Q: The target is the Fe(2+)-trafficking protein from a Chloroflexota bacterium: MHWSRCGGGRDRGRAHAGGTITGTLEIVCRRCGQRKQAFASAPLPGKWGAIVREQTCPDCWREWVDEQTRVINHEHLQPSQPAHRAVLYERMAAFLKLER

The starting binder is a nanobody, numbered sequentially: DVQLVESGGGSVQAGGSLRLSCAASGKTLSAAVVGWFRQAPGKEREGVAAGHLLFNHIYYADSVKGRFTVSLDNAENTVYLQMNSLKPEDTALYYCAASDEDVDELLDPSEYDYWGQGTQVTVSS

Modelled complex:
């Protein structure tokens, strides 16, 4: 097992930094335009996780998580299928105004 | 360090129920692909149930559909496997596994890099 311990004992859903001195990096969120704390660790796996960590604040991410259920239901997506997940990622990118 | 620790295994009569737990440290499970796998003596490790927990959509092996359910406790960073209507063929060492990468074949153990030590489930006739 080779993952670092993340900030699991604190604000897990908000991805706050666990470090005492290093603090959490700030970003300008692409969706809301405000300077906010970035996620300390990516909130989803893979390349999209890295993009979201760099470009999305936790509050806007929470809004996407709420919207995700509506997208899955409206577009009849089955996230277990890779092709349907790709569609979901495109909707996520549009919603959060992500740049690749 | 990432650690996955399974618990909740034991012996039960056929028709009974057990709930397995996988507590994680070093990784937030809601941000991972997580799977439950099992290995019976003399057999290959096989996928039982897995999914991207963010989507709250779990894929189940046909042999366990309708009997097993996966759930997540975000606050405790713990995923559960509720096993109902247990059969002797469910006897196996059960493993929790996770991936940092997107996973195409959810029930393929080769796509997972992080593994617990397993918890034994024994179902007697």
């Amino acid at each position: 097992m080779h993952w670092s311990r993340c900030g699991g004992g604190r604000d897990r859903g908000r991805a706050h930094a666990g470090g005492t001195i290093t603090g959490t990096l700030e970003i300008v969120c692409r969706r809301c335009g405000q300077r906010k704390q970035a996620f300390a660790s990516a909130p989803l796996p893979g390349k999209w996780g890295a993009i979201v960590r760099e470009q999305t604040c936790p509050d806007c991410w929470r809004e996407w998580v709420d919207e995700q259920t509506r997208v899955i239901n409206h577009e009849h997506l089955q996230p277990s299928q890779p092709a349907h997940r790709a569609v979901l990622y495109e909707r996520m990118a549009a919603f959060l105004k992500l740049e690749r | 360090d990432v650690q996955l620790v399974e618990s909740g295994g034991g012996s039960v009569q056929a028709g009974g129920s057990l709930r397995l737990s996988c507590a994680a440290s070093g990784k937030t499970l809601s941000a991972a692909v997580v799977g439950w796998f099992r290995q019976a003596p003399g057999k290959e490790r096989e996928g039982v149930a897995a999914g991207h927990l963010l989507f709250n959509h779990i894929y189940y092996a046909d042999s366990v559909k309708g009997r097993f359910t996966v759930s997540l406790d975000n606050a405790e960073n713990t995923v559960y496997l509720q096993m109902n209507s247990l059969k002797p063929e469910d006897t196996a060492l059960y493993y929790c596994a996770a991936s940092d990468e997107d996973v195409d074949e959810l029930l393929d153990p080769s796509e997972y890099d992080y593994w617990g030590q397993g918890t034994q489930v024994t179902v007697s006739s």

All structures and outcomes here are model predictions, untested by experiment.

The first step is H52I. Binder His52, in CDR2, hydrogen-bonds to target Arg85 and rests against it. Does this qualify as an improvement?

A: It qualifies; predicted binding goes up, so H52I stays. Ile52 touches target Pro45 and Arg85. The pose shifts, bringing binder Val33 against Pro45 while binder Asp104 loses its Arg85 salt bridge and Pro82 packing. Nonpolar contact with the proline ring probably outweighs those losses.

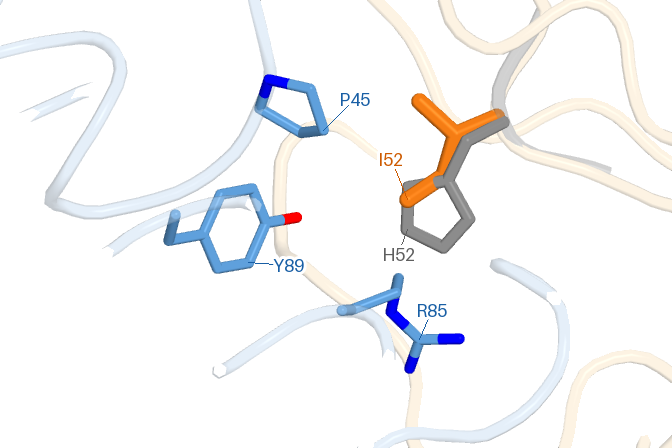
H52I near target Pro45, Arg85 and Tyr89, with the old side chain gray, the new orange and the target blue. In every panel, a dashed line is a polar contact in that particular model; only those that persist from model to model count as bonds in the text.

Q: Rate F55L+D102Y against the best design so far. Binder Phe55, in CDR2, nestles among target Gln68, Pro79, Arg85, Leu88 and Tyr89. Binder Asp102, in CDR3, salt-bridges Arg85 and hydrogen-bonds to Tyr89.

A: Very harmful, most likely. No reliable pose emerges. Losing the ring, the charge or both could be responsible.

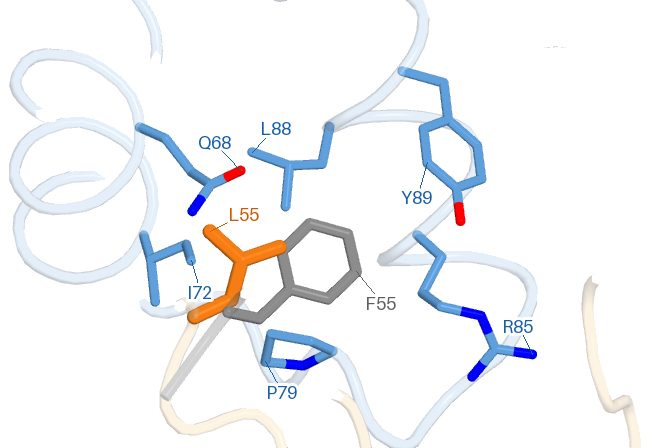
F55L laid onto the earlier pose, near target Gln68, Leu88 and Tyr89.

Q: Say we put F55W alone into that same pocket. Gain, loss or no real change?

A: A predicted loss. Trp55 keeps the other contacts but misses Gln68, and binder Leu54 and His57 leave target Leu44 and Gln78. The larger ring may displace the loop.

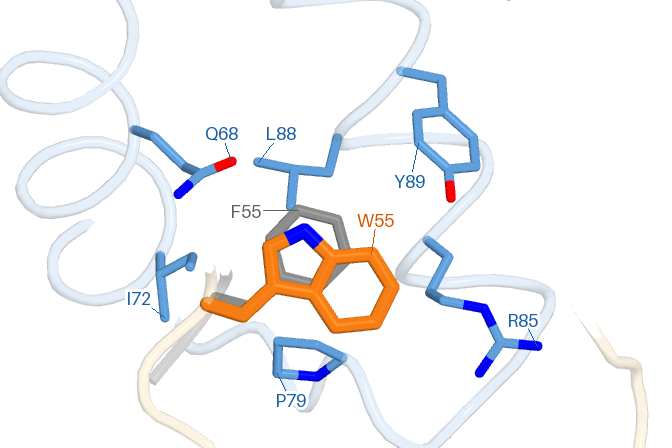
F55W among target Gln68, Pro79, Leu88 and Tyr89.

Q: Does I52W+D102S make the cut? Ile52 lies against target Pro45 and Arg85, and Asp102 holds Arg85 and Tyr89.

A: It doesn't; predicted binding falls sharply, with no dependable pose. Tryptophan may crowd the site, and serine cannot form a salt bridge, but their effects are inseparable here.

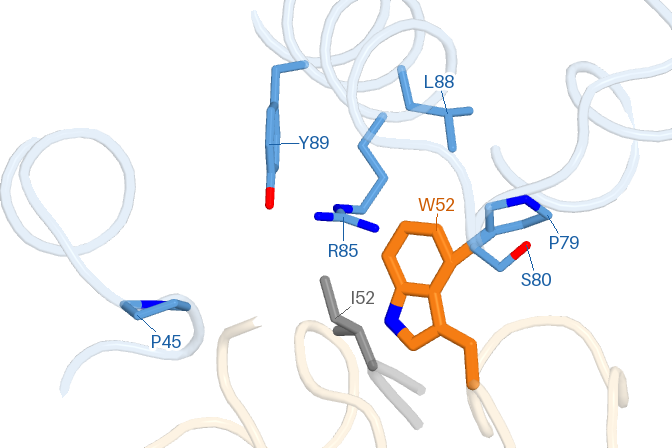
I52W near target Pro45, Arg85 and Tyr89.

Q: How does D100W+D102L rate? Besides Asp102, it replaces CDR3's Asp100, whose backbone hydrogen-bonds to that of target Gly46.

A: Harmful, most likely. The backbone bond survives, and Leu102 touches target Pro45 and Tyr89. That packing may not repay the lost salt bridge and hydrogen bond, though Trp100 could also contribute.

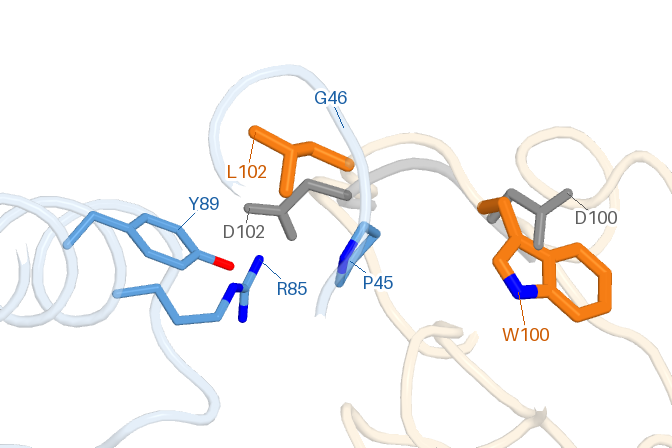
D100W+D102L beside target Pro45, Gly46, Arg85 and Tyr89.

Q: Suppose we make D104M in CDR3, where Asp104 now only grazes target Pro82 and Arg85. Gain or loss?

A: No real change is predicted. Met104 settles against Pro82, apparently too peripheral a contact to matter. Asp104 stays.

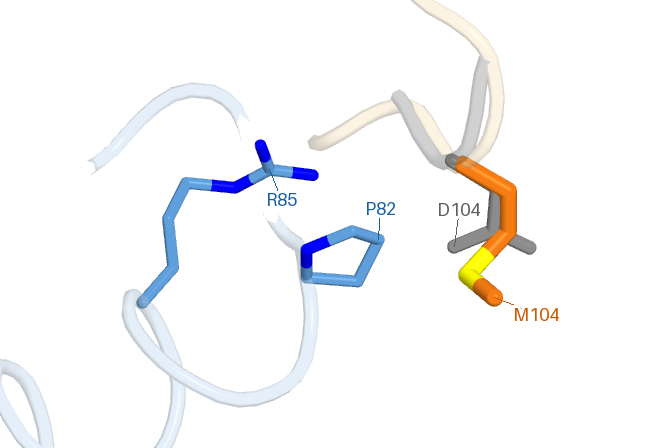
D104M near target Pro82 and Arg85.

Q: Is I52F+H57F an improvement? Ile52 contacts target Pro45 and Arg85, and CDR2's His57 leans on target Gln78 and Pro79.

A: No; predicted binding drops steeply, and the pose becomes uncertain. As with tryptophan, a ring at 52 may be too bulky, though it again comes with a second mutation.

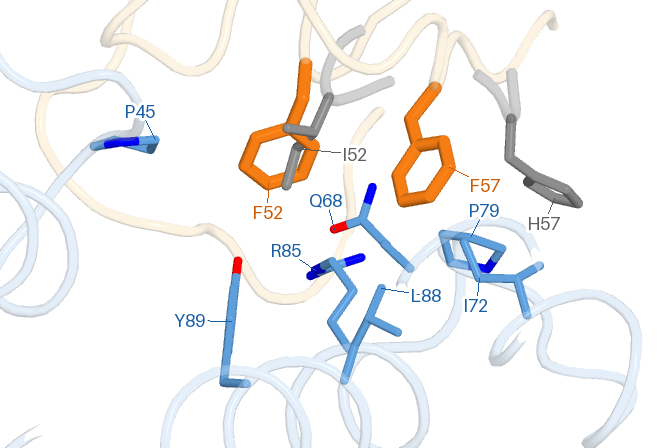
I52F+H57F near target Pro45, Pro79 and Arg85.

Q: Rate S30R+E101D. Ser30, in CDR1, brushes target Pro43, and Glu101, in CDR3, skims target Pro45 and Gly46.

A: Beneficial, most likely, and both carry forward. Arg30 just reaches target Val65, Asp101 skims the same residues as before, and binder Leu54 loses target Leu44. These contacts don't explain the gain.

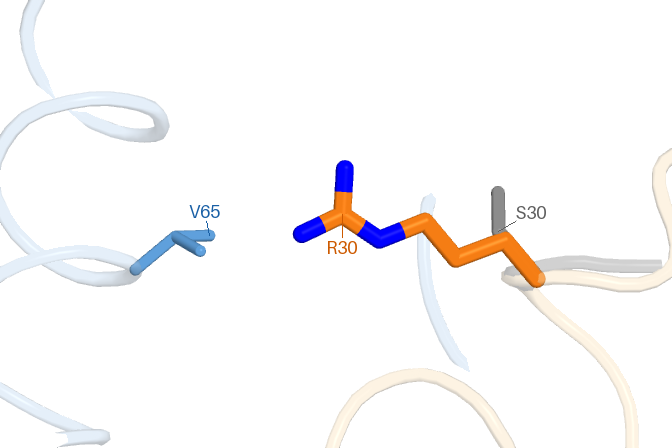
S30R near target Val65.

Q: Say we add L54I+E105R. Leu54, in CDR2, touches target Trp61 and Val65, with a backbone hydrogen bond to Gln68. Glu105, in CDR3, has no lasting target contact. Which way does binding go?

A: A predicted gain, and both join the best design so far. Ile54 keeps Val65 and the backbone bond but leaves Trp61, while Arg105 makes no stable contact. Loop shape or overall charge might matter; neither mutation can be credited alone.

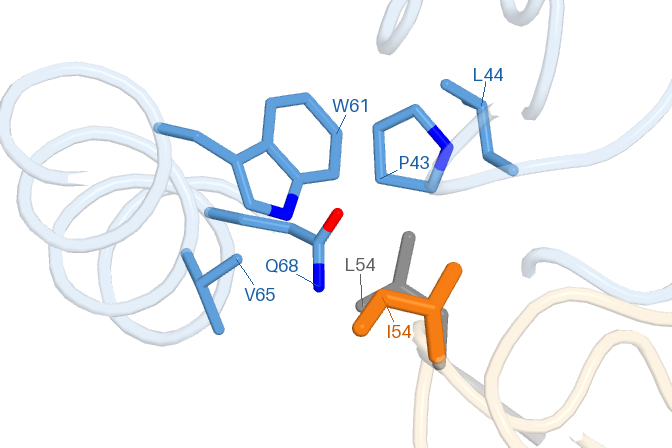
L54I near target Trp61, Val65 and Gln68.

Q: Does H57F qualify by itself? His57 now rests on target Pro79.

A: It doesn't; predicted binding goes down. Phe57 touches Pro79 and Ser80, and binder Ile54 reaches target Trp61, so extra contact is no guarantee. Histidine's smaller, polar ring may suit this spot better.

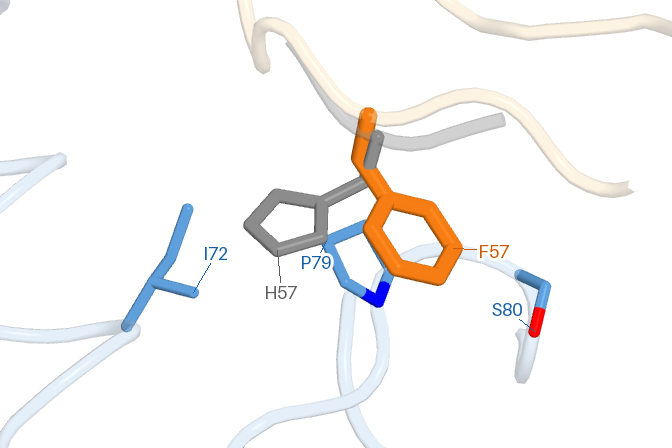
H57F beside target Pro79 and Ser80.

Q: How would you rate Y59R+D102R? Tyr59, in CDR2, sits against target Ser80, and Asp102 still pairs with target Arg85 and Tyr89.

A: Very harmful, most likely, with no trustworthy pose. Arg102 would plausibly repel Arg85, although losing Tyr59 may also cost something.

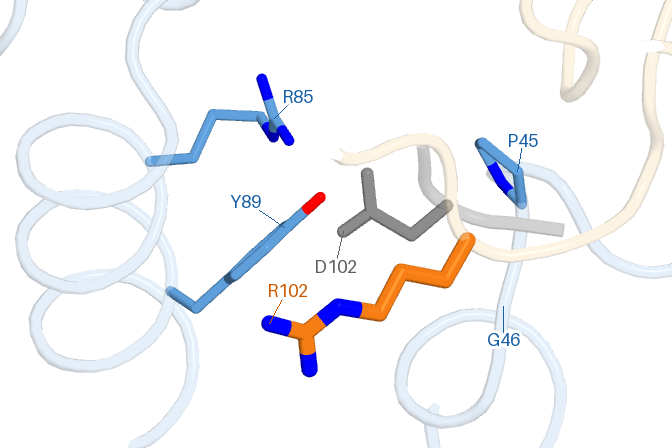
D102R laid onto the earlier pose, near target Arg85 and Tyr89.

Q: Say we introduce A32V+I52A. Ala32, in CDR1, grazes target Pro45, while Ile52 presses on Pro45 and Arg85. Gain or loss?

A: A large predicted loss. Both new residues only brush Pro45. The pose shifts: binder Ala31 loses target Pro43, and Ile54 trades target Val65 for Leu44. Alanine probably underfills position 52, though Val32 may share the blame.

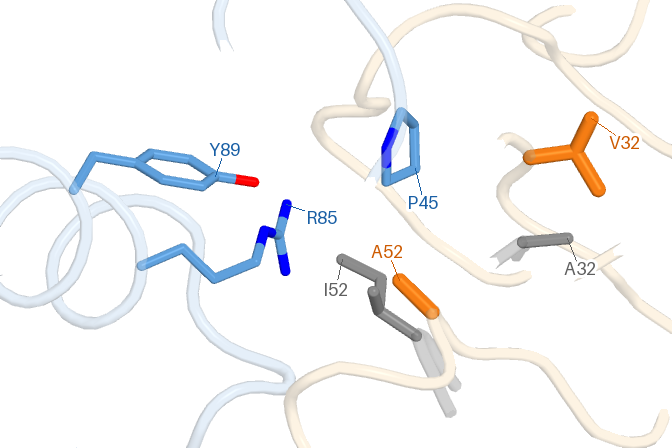
A32V+I52A near target Pro45 and Arg85.

Q: Does D100G+D102E make the cut? Asp100 has its backbone bond to target Gly46, and Asp102 its links to Arg85 and Tyr89.

A: It doesn't; predicted binding declines. All those interactions persist, so the contacts offer no explanation. Glycine may loosen the loop, or glutamate's extra length may fit less well.

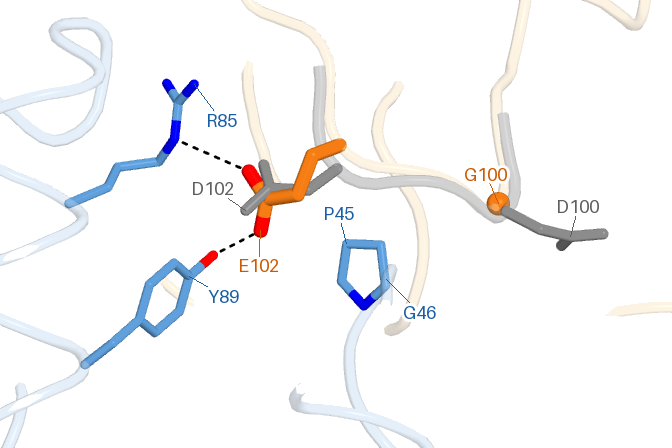
D100G+D102E beside target Gly46, Arg85 and Tyr89.

Q: Rate A31G+D100L. Ala31, in CDR1, tucks against target Pro43, and Asp100 bonds to target Gly46.

A: Harmful, most likely. Leu100 keeps the backbone bond, but Gly31 merely skims target Ala42 through Pro45. The missing methyl group may matter, as may the lost aspartate.

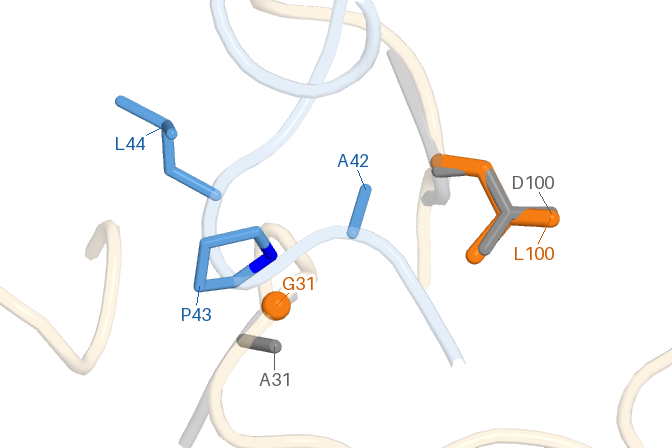
A31G+D100L near target Ala42, Pro43 and Leu44.

Q: Suppose we make D101S, where Asp101 lightly touches target Pro45 and Gly46. Any change?

A: No real change is predicted. Ser101 makes the same faint contacts, suggesting the charge matters little here. Asp101 stays.

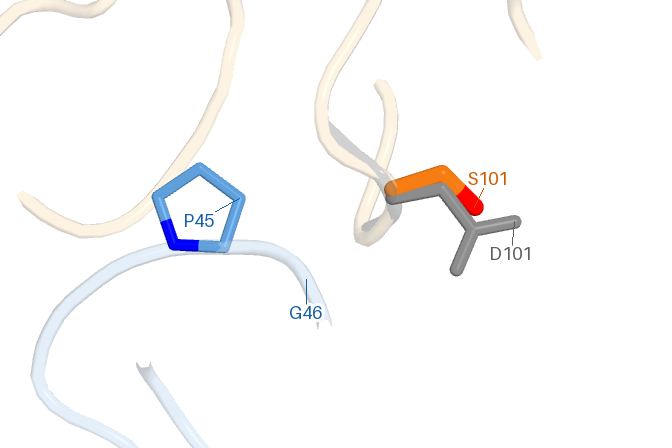
D101S beside target Pro45 and Gly46.

Q: Does F55Y qualify? Phe55 still sits among target Gln68, Pro79, Arg85, Leu88 and Tyr89.

A: It doesn't; predicted binding goes down. Tyr55 loses Tyr89 and keeps the rest. The added hydroxyl probably fits poorly in this snug, largely nonpolar pocket.

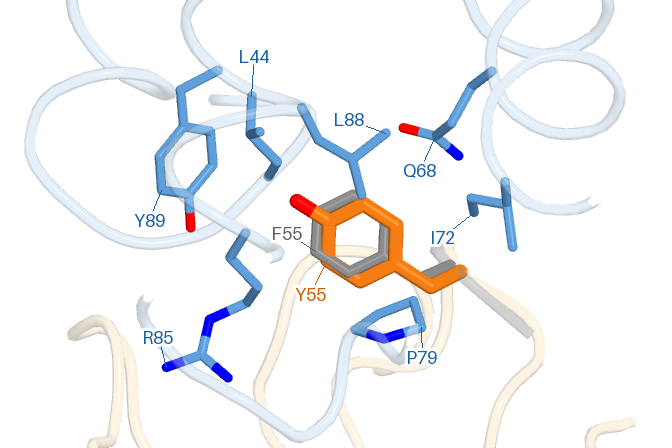
F55Y among target Gln68, Pro79, Leu88 and Tyr89.

Q: Which design comes out best overall?

A: The one carrying S30R+H52I+L54I+E101D+E105R, predicted to bind far better than the start, with a confidently modelled interface: DVQLVESGGGSVQAGGSLRLSCAASGKTLRAAVVGWFRQAPGKEREGVAAGILIFNHIYYADSVKGRFTVSLDNAENTVYLQMNSLKPEDTALYYCAASDDDVDRLLDPSEYDYWGQGTQVTVSS

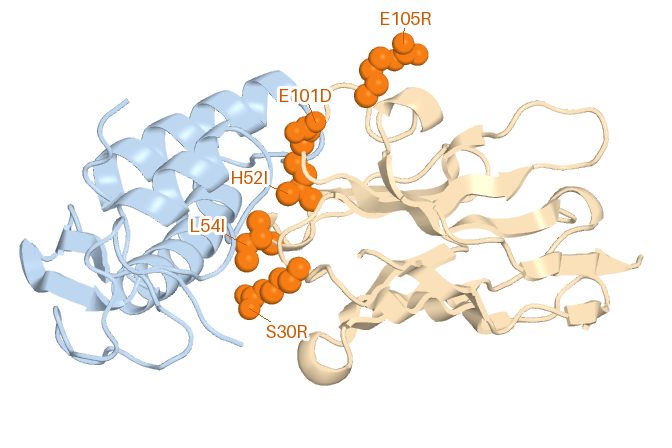
The final complex, target pale blue and binder pale orange, with mutated side chains as orange spheres.

Q: What does this target want from a binder?

A: The predictions favor an interface built around target Arg85 and Pro45. Binder position 52 does best with a medium, branched, nonpolar side chain touching both. Position 55 favors phenylalanine, reaching Gln68, Pro79, Arg85, Leu88 and Tyr89. Position 102 appears to want aspartate for Arg85 and Tyr89, though it is never changed alone.

Around that core, binder Ala31 and Val33 meet target Pro43 and Pro45, Ile54 meets Val65, His57 meets Pro79, and Tyr59 and Leu106 meet Ser80. The backbones of binder residues 54, 100 and 103 hydrogen-bond to target Gln68, Gly46 and Arg85, respectively. Positions 101 and 104 seem tolerant.

The predictions argue against larger rings at 55 and phenylalanine at 57. With less certainty, since the evidence comes from paired mutations, they also disfavor bulky aromatics or alanine at 52, glycine at 31, and replacing Asp100 or Asp102.